Q: How can an antibody grip a surface that mixes exposed hydrophobic side chains, open backbone and charges of both signs? That is the problem posed by this site on the ribonuclease P protein component from Chloroflexota.

The target sequence is: MRGEQYLTKNKQYEAVYHNGNYQAGKELVFRILPNGLDFSRCGIVVSRNVGKAVVRNKVKRRVREILGKITLHPGFDIVVIARASAAEAKYSEIKKTAEDILLRAGLLAGEYEGSSSKTD

The starting Fv, numbered sequentially along each chain, is: VH: QVQLVQSGAEVKKPGASVKLSCKASGYTSTDYVIHWVRQAPGQSLEWLGWIIPYSDYIQYSQKFQDRVTITRDTSARTSYMELSSLRSGDTAVYFCARGDRKIPLQGPAYWGKGTLVTVSS VL: DIQMTQSPDSLAVSLGERATINCKSSQSLLEEGPPNSAVAWYQQKPGQPPKVLIYWTSQRYSGVPDRFSASGSGTDFTLTISSLQAADVAVYYCHQQFNGIYTFGQGTKVEIK

Modelled complex:
């Protein structure tokens, strides 16, 4: 994800948290809400039960790295919540979980959407 | 336009299996979710599962997971649903349906006409 | 799986009058926030496949007349037909997905009184 494509305001997080569609995997939860824009935005939350600040910051940095390499279909605000199991998971396991959720949600673009089709 | 063409009606005996097909046209991507949904006469809709044809992602209904197999042939743009160990309660119209990217996570939007499967002694 | 329970099972309404269908999700409070509030509504006429009317709880799908409206939050959802027409005689289903599992309500049959 590009830096400008991150949620930065509490109201944005609250809207997605309360109204977003819930998608869960072992290490991550996604909340997904249409935003009416021509781009998507992500926010990252690390649950307090993940560990102390050092552990939470490490987990948050890894999730941010994973999301930074993903191309999303436009039009969605997304909150990604790291669960306690994320503290002990391998980077590759967290990445797999994120990609699986985004794929089944239909938000994963780029390599999966490699056709030049503009509309169905 | 998006079209989902389903195979013809089937009559089966209890204990047999049936394999239904759903051929898609009118779009170029294989990354759309294809759902299978059935409806017994006079009954509600029952979701059986979905597949994303380009990937290895398949999800089944808990009720049917032991008897349903969903597959695909991406070169033929066709999804298949096989139901095994048929019983009279499996008599139903079986629909395939595609999601719509404009309404992700909301389920099927483009529906086939359905295939009647009759299970009788 | 989530269970979706509709009420009533059938409804007879005079032409031009309001029809109201309720749907309740069995979804409980989630560990990471409130229940999923997104619901879709489908219309099915005899001998036809279902047709999507409403998505994201309250948004009309393309081509759906504005006499169809929907609302809801938490676990309680409502579809309203503000002025019933003969073309609206059908079975209506609410629908929700959770973690890739899709569930339809049992349906509500709407008839002209």
């Amino acid at each position: 994800m590009r830096g400008e494509q991150y949620l930065t305001k509490n109201k944005q997080y609250e809207a997605v948290y309360h109204n977003g569609n819930y998608q869960a995997g072992k290490e991550l939860v996604f909340r997904i809400l249409p935003n009416g824009l021509d781009f998507s935005r992500c926010g990252i939350v690390v649950s307090r039960n993940v560990g102390k600040a050092v552990v939470r910051n490490k987990v948050k940095r890894r999730v941010r790295e994973i999301l930074g390499k993903i191309t999303l279909h436009p039009g969605f605000d997304i909150v990604v919540i790291a669960r306690a199991s994320a503290a002990e998971a391998k980077y590759s396991e967290i990445k797999k979980t994120a990609e699986d959720i985004l794929l089944r949600a239909g938000l994963l673009a780029g390599e999966y959407e490699g056709s030049s089709s503009k509309t169905d | 336009q998006v079209q989902l063409v389903q195979s013809g009606a089937e009559v089966k005996k209890p204990g047999a299996s049936v394999k239904l097909s759903c051929k898609a046209s009118g779009y170029t991507s294989t990354d759309y979710v294809i759902h299978w949904v059935r409806q017994a006469p006079g009954q509600s809709l029952e979701w059986l599962g979905w597949i994303i044809p380009y990937s290895d992602y398949i999800q089944y209904s808990q009720k049917f997971q032991d008897r349903v197999t969903i597959t695909r042939d991406t070169s033929a743009r066709t999804s298949y649903m096989e139901l095994s160990s048929l019983r009279s309660g499996d008599t139903a119209v079986y629909f395939c349906a595609r999601g719509d990217r404009k309404i992700p996570l909301q389920g099927p939007a483009y529906w086939g006409k359905g295939t009647l499967v009759t299970v009788s002694s | 799986d989530i269970q979706m329970t509709q009420s009533p099972d059938s409804l007879a309404v005079s032409l031009g009058e309001r029809a109201t269908i309720n749907c309740k999700s069995s979804q409980s409070l989630l560990e990471e926030g409130p229940p999923n509030s997104a619901v879709a509504w489908y219309q099915q006429k005899p001998g036809q496949p279902p047709k999507v009317l409403i998505y994201w709880t309250s948004q009309r799908y393309s081509g759906v007349p504005d006499r169809f409206s929907a609302s809801g939050s938490g676990t309680d959802f409502t579809l309203t037909i503000s002025s019933l027409q003969a073309a609206d005689v059908a079975v209506y289903y609410c629908h929700q997905q959770f973690n890739g599992i899709y569930t339809f309500g049992q349906g509500t049959k709407v008839e002209i009184k």

A: It has to cover the nonpolar patches while giving buried polar groups suitable partners. All the structures and effects that follow are model predictions, untested by experiment.

Q: Is binding gained or reduced with VH Y32R?

A: Gained, by prediction. The tyrosine hydrogen-bonds to target D120, whereas the arginine lies against target Y112. The pose shifts: VH P104 replaces VH R101 against target H73, VH L105 forms a backbone hydrogen bond with target A105, and VL W56 trades target N21 for F76. The benefit may come from this broader resettling. This candidate becomes the parent sequence.

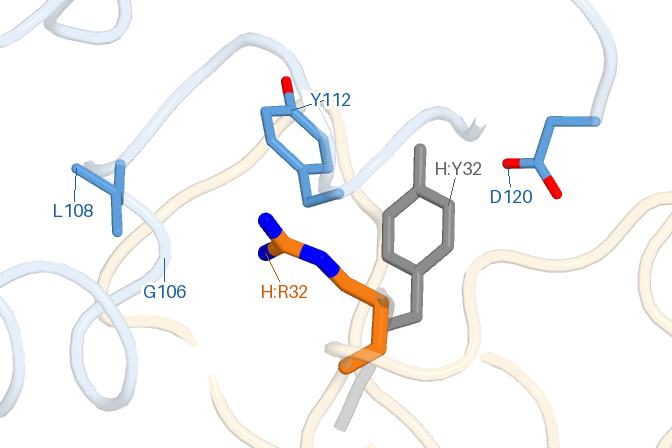
VH Y32R near target Y112 and D120, with the old side chain gray, the new one orange and target residues blue. Throughout, dashed lines are the polar contacts of just the one model drawn; a bond that most other predictions lack is treated as absent in the text.

Q: Could VH S29N+D31G+P104R boost binding?

A: No, it is predicted to reduce binding, and the pose changes. VH P104 nestles against target H73, F76, G106 and L107, but the arginine ends up near target R31, a like charge. VH G31 exchanges contact with target L103 for a backbone hydrogen bond to N19, and VH N29 has no steady partner. Losing the proline's nonpolar fit is a plausible cause.

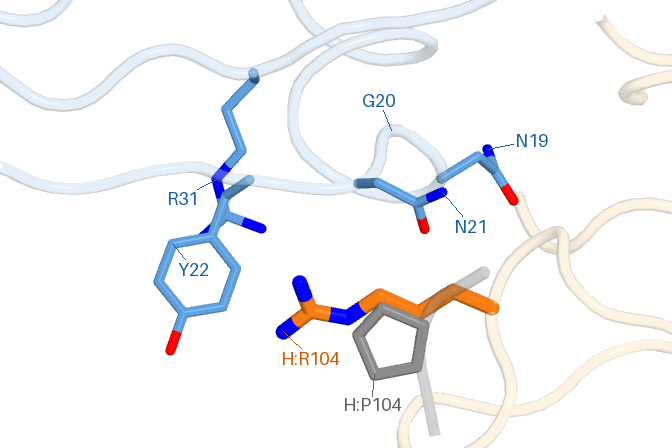
VH P104R near target N21, Y22 and R31, with the old binder laid onto the new pose.

Q: Describe how VL S37N+N99D binds compared with the parent sequence.

A: It is predicted to bind far more weakly, with no reliable pose. In the parent, VL S37 only grazes target N21, while VL N99 hydrogen-bonds to target R104 and the backbone of Y22 and A24. Aspartate lacks asparagine's side-chain hydrogen-bond donor, which may break that network, though this pair cannot separate the mutations.

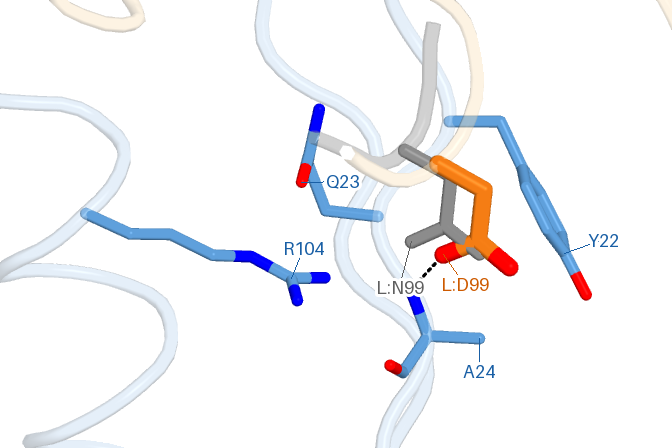
VL N99D beside target Y22, Q23, A24 and R104.

Q: Does VH D31E+R32K plus VL G100D leave affinity intact?

A: No, predicted affinity drops. VL D100 gains a salt bridge to target R104, but VH positions 31 and 32 lose their respective contacts with target L103 and Y112. The pose shifts, pulling VH P104 off target G106 and L107, and VH L105 off I32. One new charge pair apparently cannot repay those losses.

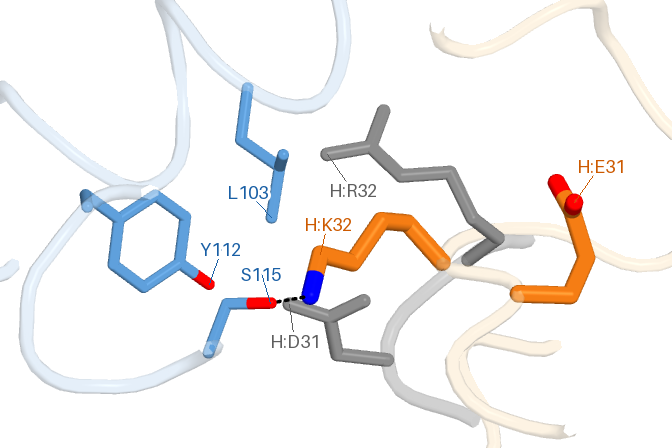
VH R32K+D31E near target L103, Y112 and S115, with the old binder laid onto the new pose.

Q: Does VH R101P plus VL N99D improve complementarity?

A: No, modelled binding worsens greatly, and no dependable pose emerges. The mutations remove the arginine resting on target Y112 and again replace the hydrogen-bonding asparagine. Suspicion falls on the recurring VL N99D, although proline could also distort CDR-H3.

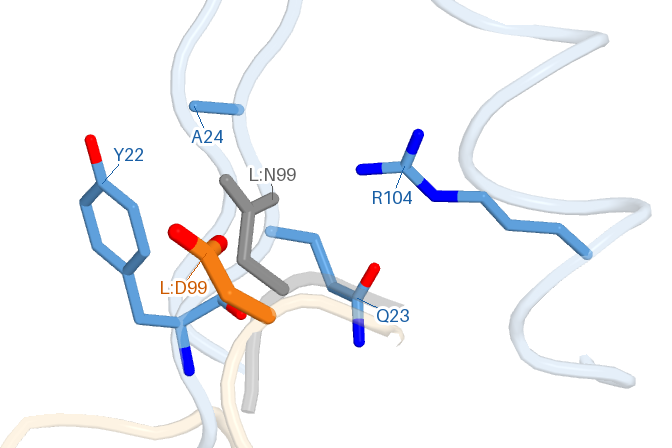
VL N99D near target Y22, A24 and R104, with the variant laid onto the earlier design's pose.

Q: True or false: with VH D31R plus VL L29R+S37N, the binder no longer binds as well as the parent sequence.

A: False; it is predicted to bind better, and all three mutations carry forward. VL N37 reaches further than serine, touching target P34 and hydrogen-bonding to N21 and the I32 backbone. Nearby, VL P35 settles against target G20 and N21. VH position 31 still touches target L103, and VL position 29 still has no steady contact. The asparagine is the most visible explanation, though it is not isolated. Its success here also points to VL N99D as the trouble in their earlier pairing.

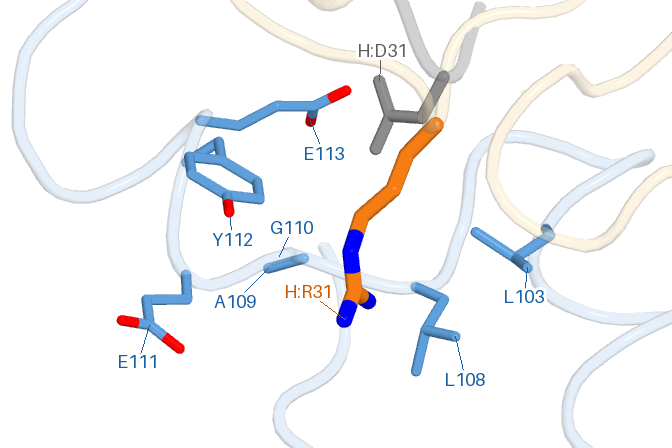
VH D31R near target L103, E111, Y112 and E113.

Q: Is binding gained or reduced with VH V33Y+Y57R?

A: Greatly reduced, in the model. VH Y57 lies against target D100 and R104, hydrogen-bonding to the latter. Arginine forms a salt bridge with D100 but gives up R104 and approaches the positive target K96. VH Y33 still touches target R104, yet the pose shifts and VL N37 loses its hydrogen bond to target N21. Repulsion or added bulk could be responsible.

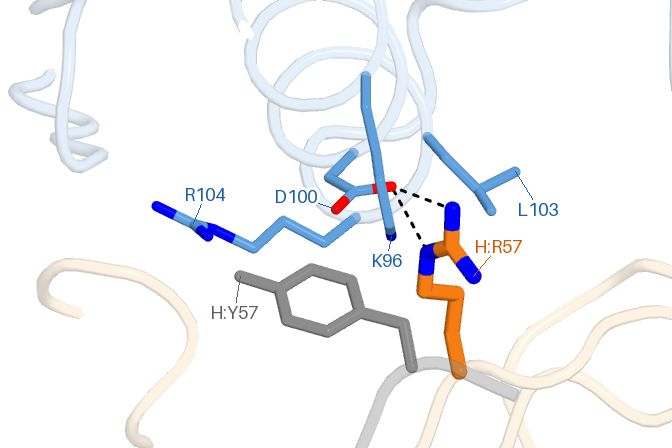
VH Y57R among target K96, D100, L103 and R104.

Q: Could VH R31N+W50Y+K102V strengthen binding?

A: No, it is expected to weaken it sharply. VH N31 leaves target L103 to hydrogen-bond with S115, VH Y50 keeps tryptophan's contact with target R104, and VH V102 gains a backbone hydrogen bond to target H73, which lysine only brushes. VL N37 and P35 lose interactions with target N21, though VL N36 picks some up. These exchanges do not clearly explain so large a drop.

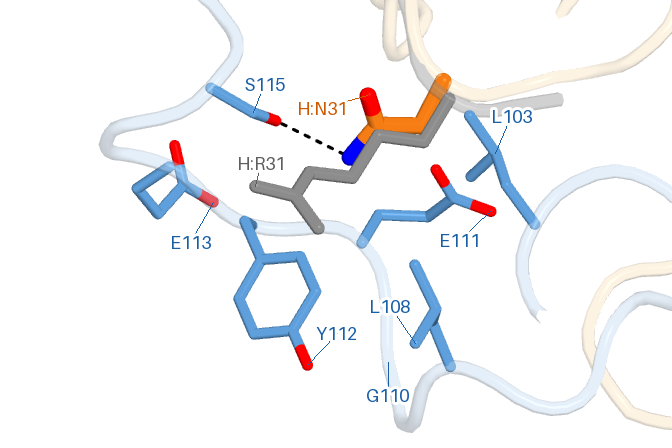
VH R31N near target L103, Y112 and S115.

Q: How does VH G26P+S55T bind compared with the parent sequence?

A: More tightly, by prediction, so it becomes the new parent. VH G26 has no steady contact, but proline rests against target D120. VH R32 gains a salt bridge to that same aspartate, while VH R31 leaves target L103. VH position 55 remains marginal as threonine. Proline may steady CDR-H1 beside the target's C-terminus, though the two mutations share the credit.

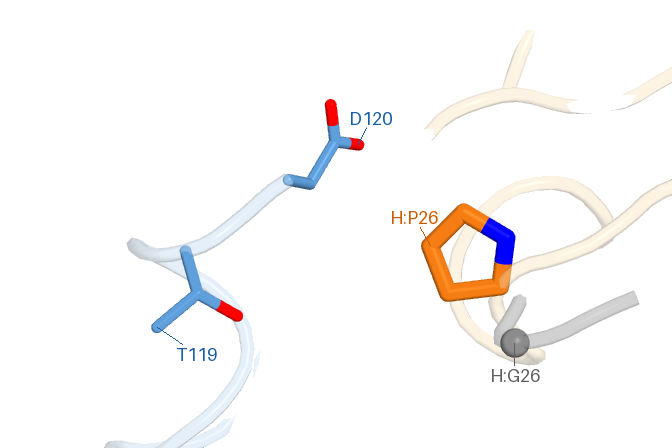
VH G26P beside target T119 and D120.

Q: Does VH R101P+L105G leave affinity intact?

A: No, computed affinity falls steeply. VH R101 now lies against target D120, a contact proline loses. VH L105 covers target N21 and I32 and hydrogen-bonds through its backbone to A105, whereas glycine scarcely reaches A105. The pose shifts, and other contacts with target R104, L107 and Y22 disappear. An unfilled space and a reshaped CDR-H3 probably both contribute.

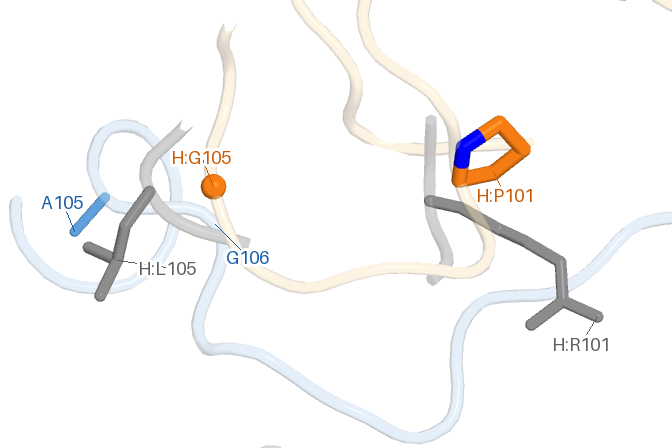
VH L105G+R101P near target A105 and G106, with the old binder laid onto the new pose.

Q: Does VH V33Q improve the fit?

A: No, predicted binding is about unchanged, so the parent stays. Valine rests against target R104, while glutamine hydrogen-bonds to its backbone. That gain may be offset because VH I52 loses contact with target R104 and VH R32 loses its salt bridge to target D120.

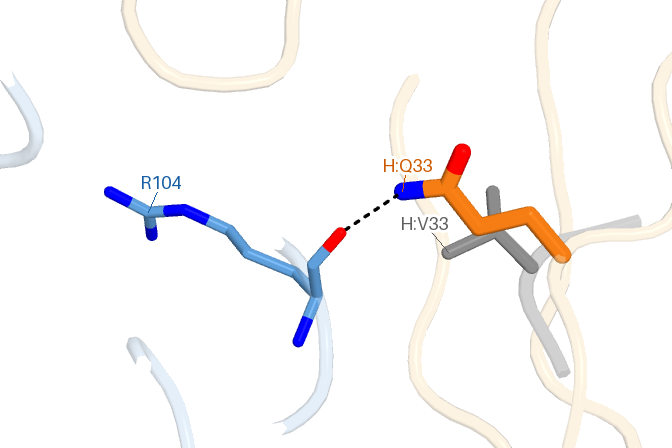
VH V33Q beside target R104.

Q: True or false: with VH P26K, the binder no longer binds as well.

A: True, it is expected to bind less well. Lysine loses proline's contact with target D120 and finds no steady partner, despite its complementary charge. VH R31 regains target L103, but VL Q97 loses a hydrogen bond to target N21. This single mutation supports a real contribution from the proline.

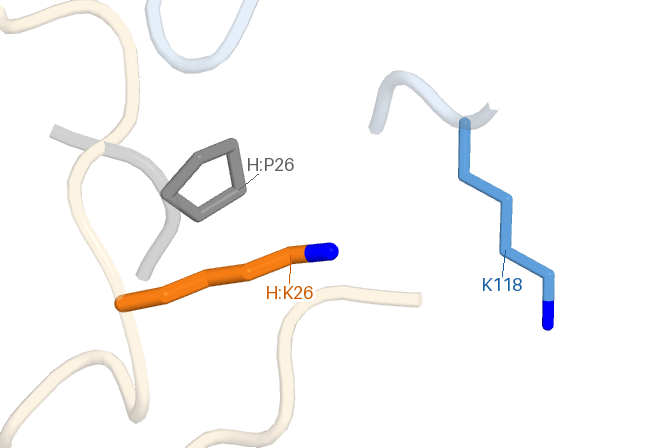
VH P26K near target K118, with the old binder laid onto the new pose.

Q: Is binding gained or reduced with VH L105M?

A: Neither; the prediction is about level, and leucine stays. Methionine preserves the interactions with target N21, I32 and A105 and extends to P34 and F76. VL E32 also gains bonds to target Y22 and R83. The extra contacts bring no clear benefit, perhaps because leucine already fills the space adequately.

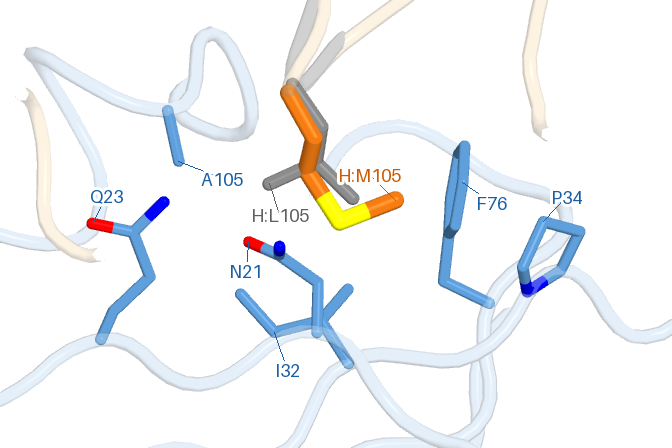
VH L105M among target N21, I32, P34, F76 and A105.

Q: Could VL L30V+W56Q boost binding?

A: No, it is predicted to reduce binding substantially. VL L30 lies against target Y22, whereas the shorter valine only skims target R31. VL W56 covers target P34 and F76, but glutamine makes no steady contact. The pose shifts, and a new salt bridge from VL E31 to target R83 seems a poor exchange for two hydrophobic contacts.

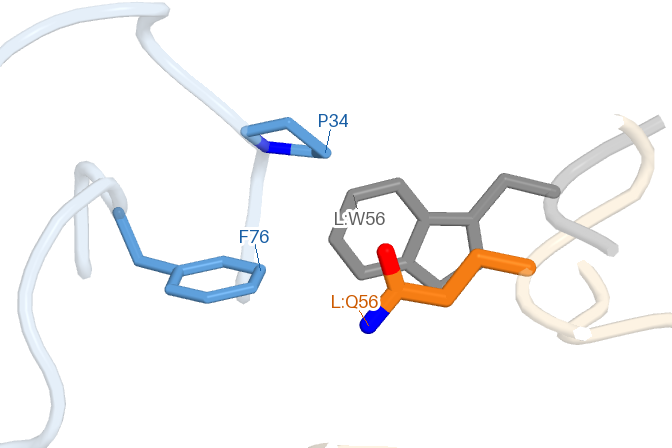
VL W56Q near target P34 and F76.

Q: How does VH V33P compare with the parent sequence?

A: It is predicted to bind more weakly. Proline hardly reaches target R104, which valine contacts steadily. Since glutamine is tolerated, the cost probably comes from losing that interaction or constraining the backbone.

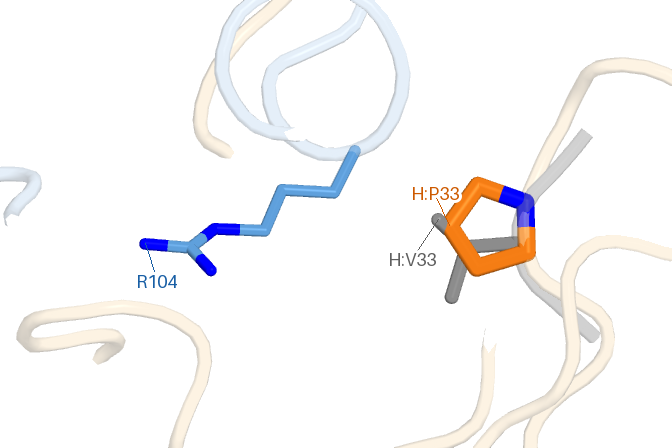
VH V33P beside target R104.

Q: Which design is best overall?

A: The one carrying VH G26P+D31R+Y32R+S55T and VL L29R+S37N. It is predicted to bind far better than the start, with a confidently modelled interface.

Its sequence is: VH: QVQLVQSGAEVKKPGASVKLSCKASPYTSTRRVIHWVRQAPGQSLEWLGWIIPYTDYIQYSQKFQDRVTITRDTSARTSYMELSSLRSGDTAVYFCARGDRKIPLQGPAYWGKGTLVTVSS VL: DIQMTQSPDSLAVSLGERATINCKSSQSRLEEGPPNNAVAWYQQKPGQPPKVLIYWTSQRYSGVPDRFSASGSGTDFTLTISSLQAADVAVYYCHQQFNGIYTFGQGTKVEIK

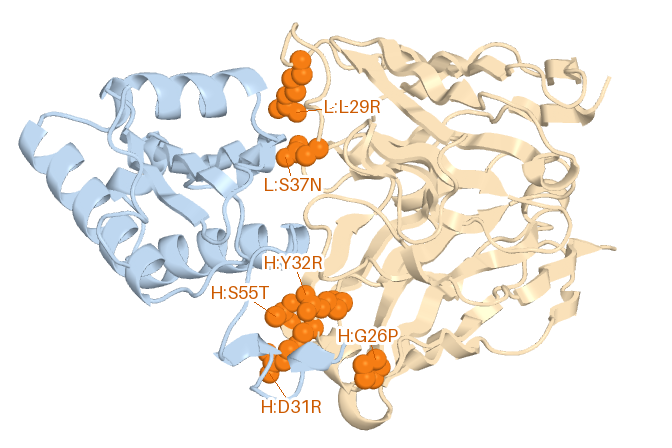
The final complex, with the target pale blue, the binder pale orange and side chains that differ from the start as orange spheres.

Q: What does this target want from a binder?

A: The predictions favor a nonpolar center: VH P104 against target H73, F76 and L107, leucine or methionine at VH 105 over target I32, and VL W56 on target P34 and F76. Along the target strands, they favor VL L30 and F98 against Y22, with neutral amides at VL 37, 97 and 99 supplying hydrogen bonds.

Target R104 is best surrounded by uncharged side chains, here VH V33, W50, I52 and Y57. Positive charge suits the acidic tail, where VH R32 pairs with target E113 and D120, VH R98 also pairs with D120, and VH P26 and R101 rest alongside. VH R31 lies on target Y112.

The predictions disfavor lysine at VH 26 and proline at VH 33. On evidence from combined mutations, they also argue against aspartate at VL 99, proline at VH 101, arginine at VH 57 or 104, and giving up hydrophobic contacts for an isolated salt bridge.